Side-chain changes in a minibinder against a HicB antitoxin

A helical histidine, able both to hydrogen bond and to offer a flat ring for packing, marked the binding site on the Acinetobacter HicB family antitoxin, part of a type II toxin-antitoxin system. Leucines, an arginine and a lysine shared its helical surface, and a loop ran alongside.

The target sequence was: MSNFIIVAKQSGIEVYYGTRHDKQTILGSLPEWLASLSDGDCLYTEKRAKSLVLLLQSHYQNSDQITDISIQEI

The starting minibinder, of 73 residues, was: MTNEEKKEAAQRKMKRMFKKFGLEHNEELADGLAKILESDEFVDEFLKGEDESMQMIQVVDMILADLEKEEAQ

This is the structural model for those sequences.
Amino acid sequence: MSNFIIVAKQSGIEVYYGTRHDKQTILGSLPEWLASLSDGDCLYTEKRAKSLVLLLQSHYQNSDQITDISIQEI
Amino acid sequence: MTNEEKKEAAQRKMKRMFKKFGLEHNEELADGLAKILESDEFVDEFLKGEDESMQMIQVVDMILADLEKEEAQ
Repeated sequence: MSNFIIVAKQSGIEVYYGTRHDKQTILGSLPEWLASLSDGDCLYTEKRAKSLVLLLQSHYQNSDQITDISIQEI
Repeated sequence: MTNEEKKEAAQRKMKRMFKKFGLEHNEELADGLAKILESDEFVDEFLKGEDESMQMIQVVDMILADLEKEEAQ
């Protein structure tokens, strides 16, 4: 059941981690930070969201551009 | 480099990265690694990459997404 999202702030604006719709059929496409949930597939299972958020928090730990990375159930 | 040598190099890099990011004892992710390492296209791109934290994110996402697809079938 995919009812979790990964959210952050990009320079104060809320952004969502997901795969753009036009890239979902491309093998190996990397998700990116999107301005709207409707811009791509941003839904994760709880397990996948929890695993990814830890890695994303580690990756951006010293960034001032992507901050406040967390998961939300929707 | 031969495809076999590339796969061996990718296996060594992946093992080191899993240890670096504290994932070396995660059996679920370990079970998924063999499948993604059989892709010559993935191995070629994986060996080129230098941003190991982003590569780990991609690998974890690929493994878990694949496991979710298998469970949904």

All structures, and every judgment that a change strengthened, weakened or maintained binding, came from computation rather than experiment. Each variant was made from the best sequence so far, called the working design, and compared with it. At the start, the binder met the target mainly through its fourth helix.

The first variant, M54Y, replaced a helix 4 methionine that rested against target H59. It came out far behind in the prediction. No reliable complex was modelled, though a rigid ring may have fitted poorly where a flexible chain had sufficed.

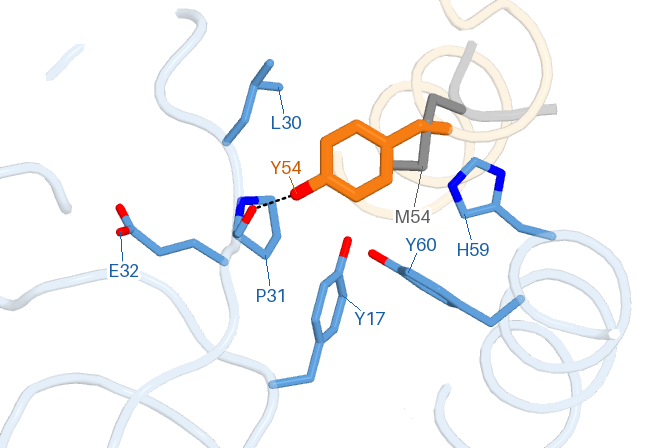
M54Y is shown with the old side chain in gray, the new one in orange and target residues, including Y17, H59 and Y60, in blue. In every panel, a dashed line is a polar contact in that particular model; the text follows the consensus of the predictions, so the two can differ.

On binder helix 2, E28W altered a glutamate that formed a salt bridge with target K47. The change was predicted to diminish binding sharply. The binder's placement became uncertain, plausibly because tryptophan brought bulk and no negative charge to pair with the lysine.

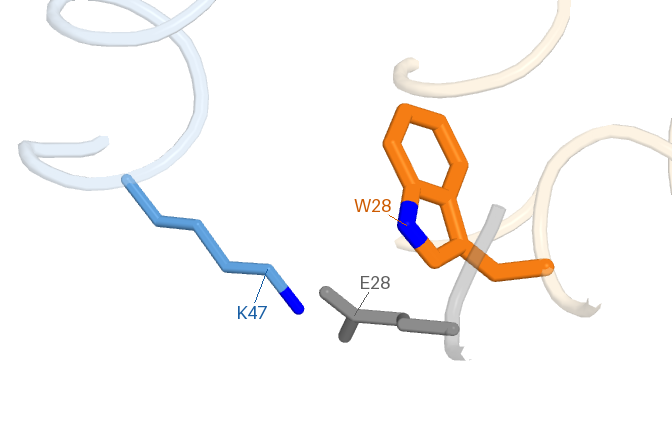
E28W is shown beside target K47.

S53T added a methyl group to a helix 4 serine that touched target H59 and hydrogen bonded to it. This was predicted to be strongly deleterious, and no dependable binding arrangement emerged. Threonine retained a hydroxyl, so its branched shape was the likelier problem.

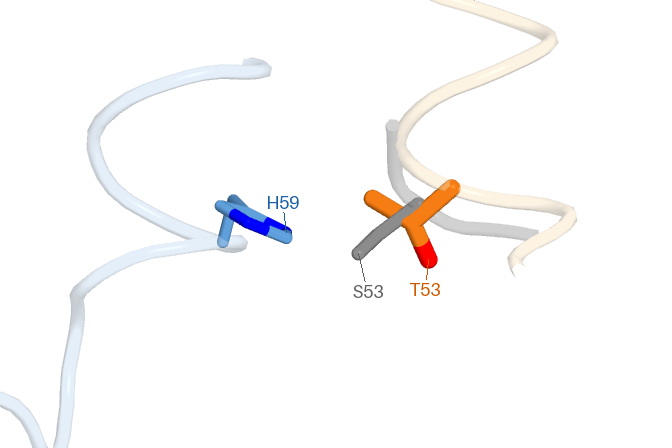
S53T is shown with target H59.

F21L shrank a helix 1 phenylalanine that had no consistent contact with the target. The variant fell far behind in the prediction and had no well-defined docking position. The starting contacts did not explain this, although the ring may have supported the binder's own fold.

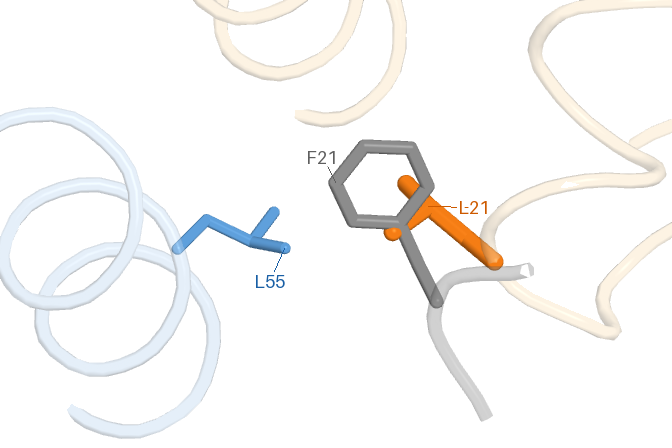
F21L is shown near target L55.

Back on helix 4, L64R replaced a leucine that lay against target R48. Predicted binding diminished, and the complex could not be modelled with confidence. A positive charge facing target K47 and R48 was probably repelled.

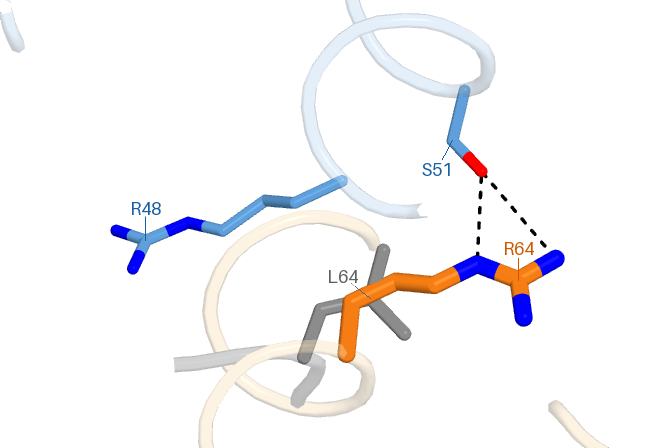
L64R is shown with target R48 and S51.

S53H put a ring in place of the serine that hydrogen bonded to target H59. It came out behind in the prediction, with the binder's position unresolved. Together with the threonine result, this suggested little room for anything larger than serine.

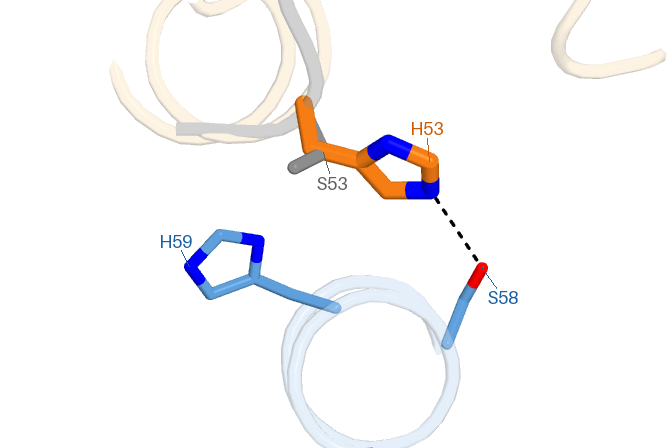
S53H is shown beside target S58 and H59.

I57T changed a helix 4 isoleucine nestled against target L55, L56 and H59. The prediction rated it highly deleterious and gave no trustworthy complex. A smaller, polar side chain presumably covered those leucines poorly.

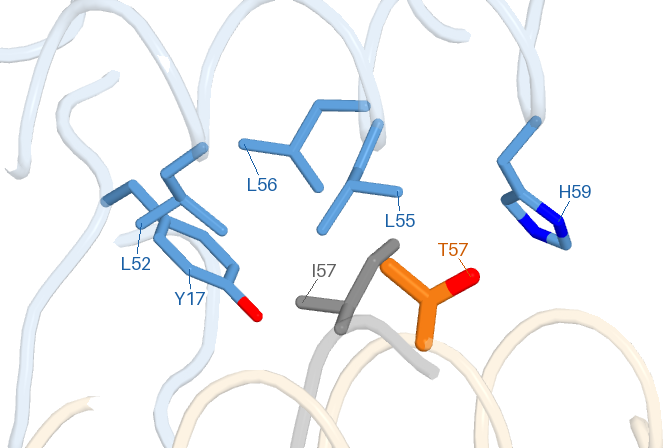
I57T is shown among target Y17, L52, L55, L56 and H59.

M62R replaced a helix 4 methionine that lacked a regular partner on the target. It was predicted to boost binding greatly, and the variant became the working design. The arginine hydrogen bonded to the backbone of target I26 and lay against G28. Binder E45 and Q58 also gained contact with target L27, while Q58 left target L30. Arginine's long reach and hydrogen-bond donors probably helped secure the target loop.

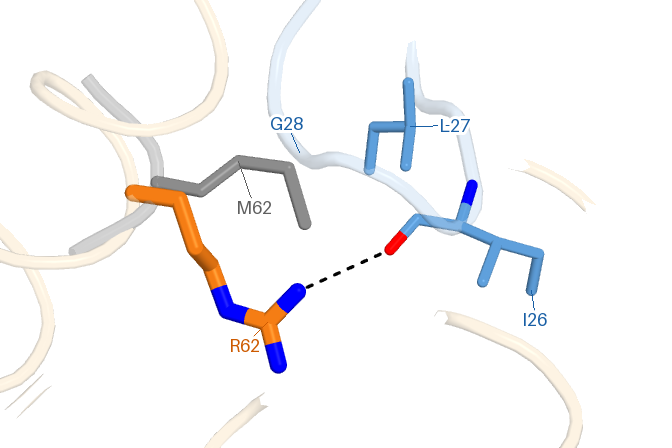
M62R is shown with target I26, L27 and G28.

Q58M exchanged a helix 4 glutamine that now touched target L27 and hydrogen bonded to the backbone of S29. The variant came out behind in the prediction. Methionine settled against target L30 instead, and that nonpolar contact apparently did not make up for the lost hydrogen bond.

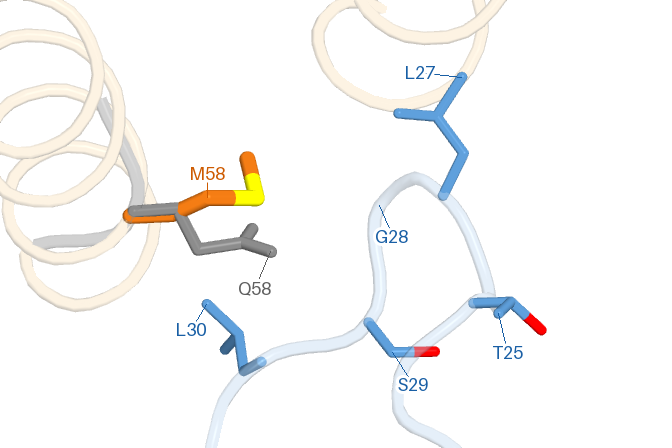
Q58M is shown with target T25 and L27 through L30.

Q55Y, also on helix 4, replaced a glutamine that only grazed target L27. Binding was predicted to diminish steeply. No convincing complex remained to inspect, but the aromatic ring may have been too bulky beside the loop.

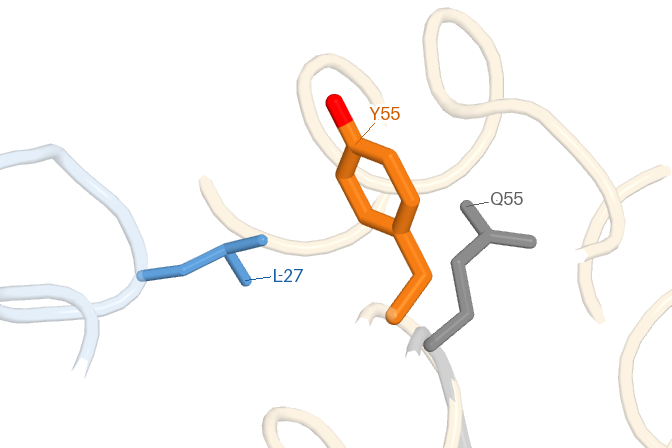
Q55Y is shown near target L27.

V60F enlarged a helix 4 valine seated against target L55. This was predicted to be severely deleterious and left the binding geometry in doubt. The helices probably met too closely there to admit a phenyl ring.

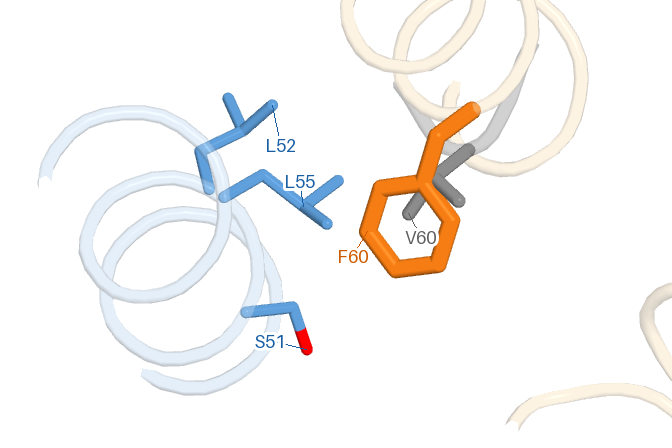
V60F is shown with target S51, L52 and L55.

L64Y returned to the binder leucine resting on target R48. It came out ahead in the prediction and joined M62R in the working design. Tyrosine spread across target K47, R48 and S51 and hydrogen bonded to S51, although binder Q58 and E68 lost their packing against target L27 and R48, respectively. Unlike the arginine tried earlier, a neutral ring could likely cover the carbon chains of these basic residues without repulsion.

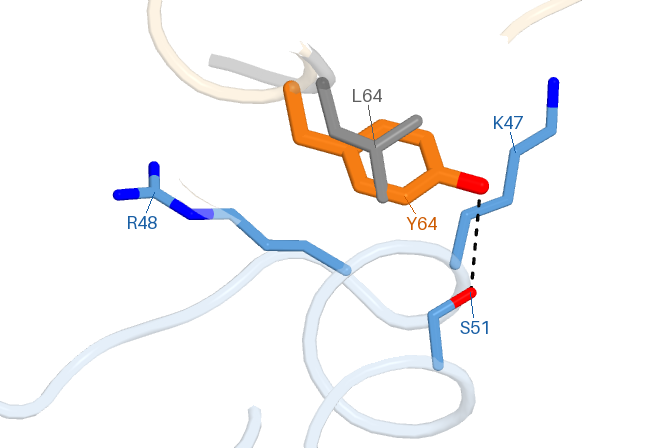
L64Y is shown with target K47, R48 and S51.

On binder helix 3, E45F replaced a glutamate that by then leaned on target I26. The change was predicted to be roughly neutral and was not kept. Phenylalanine touched target L27 instead, seemingly trading one loop contact for another of similar worth.

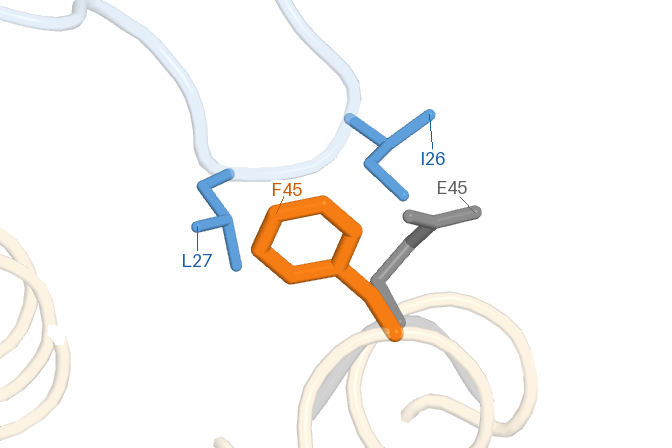
E45F is shown beside target I26 and L27.

D51F altered an aspartate in a binder loop that just brushed target H59. It was predicted to be deleterious. The ring found no stable partner, even as binder Q58 gained contact with target L27 and hydrogen bonds to T25 and the G28 backbone. Those gains did not account for the outcome; perhaps the binder's loop was better served by a small polar residue.

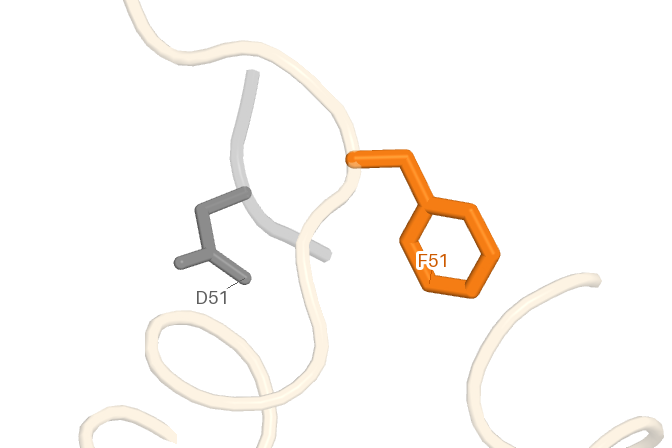
D51F is shown with the old binder laid onto the new pose and no target residue close enough to draw.

I57W placed tryptophan where isoleucine had met target L55, L56 and H59. The prediction put it far behind the working design. Tryptophan kept those partners and hydrogen bonded to target Y17, and binder Q58 regained target L27, but binder M54 lost its contact with H59. Since threonine had also fared badly, this position seemed to need a hydrophobic side chain of about isoleucine's size.

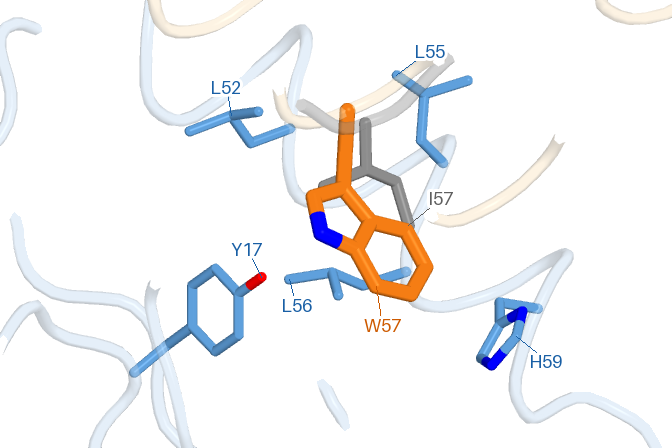
I57W is shown among target Y17, L52, L55, L56 and H59.

Q55L revisited a binder glutamine that at this stage made no persistent target contact. It was predicted to be beneficial and was carried forward. The leucine only skimmed target L27, while binder R62 regained its packing against target G28. So light a touch explained little, but leucine may have steadied helix 4 beside the loop without tyrosine's bulk.

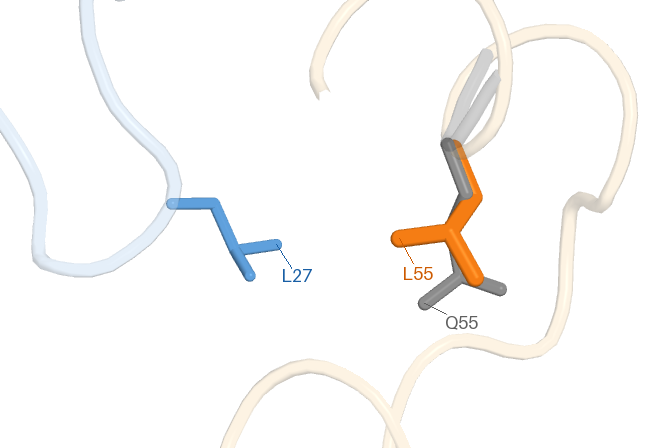
Q55L is shown near target L27.

The best design overall was M62R/L64Y/Q55L, which came out far ahead of the start in the prediction and had a confidently modelled interface.

Its sequence was: MTNEEKKEAAQRKMKRMFKKFGLEHNEELADGLAKILESDEFVDEFLKGEDESMLMIQVVDRIYADLEKEEAQ

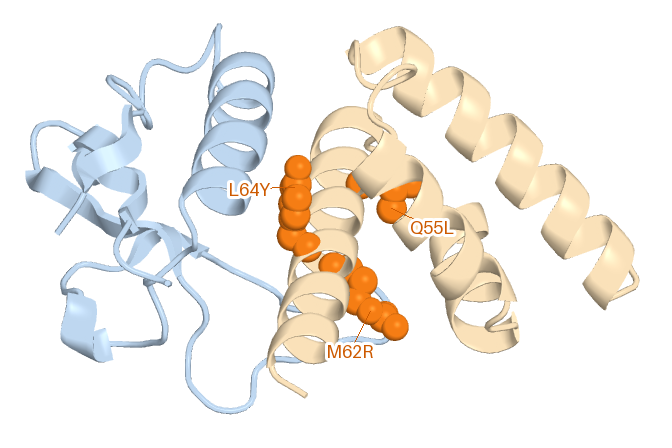
The final complex is shown with the target in pale blue, the binder in pale orange and the side chains that differ from the start as orange spheres.

Against this target, the predictions favored a closely fitted helix 4: a small serine at binder position 53 and a flexible methionine at 54 beside target H59, with compact hydrophobic side chains at 57 and 60 on the target's leucines. They also favored keeping binder F21, which touched target L55 in the final model. Around target K47 and R48, the preferred design retained salt bridges from binder E28, D61 and E68, of which only E28 was varied, and carried a neutral, hydrogen-bonding ring at 64. Along the target loop, the predictions favored side chains able to hydrogen bond to backbone, glutamine at binder position 58 and especially arginine at 62, with leucine nearby at 55. The changes to avoid were aromatic bulk at binder positions 28, 51, 54, 55, 57 and 60, enlargement at 53, a small polar residue at 57 and a positive charge at 64.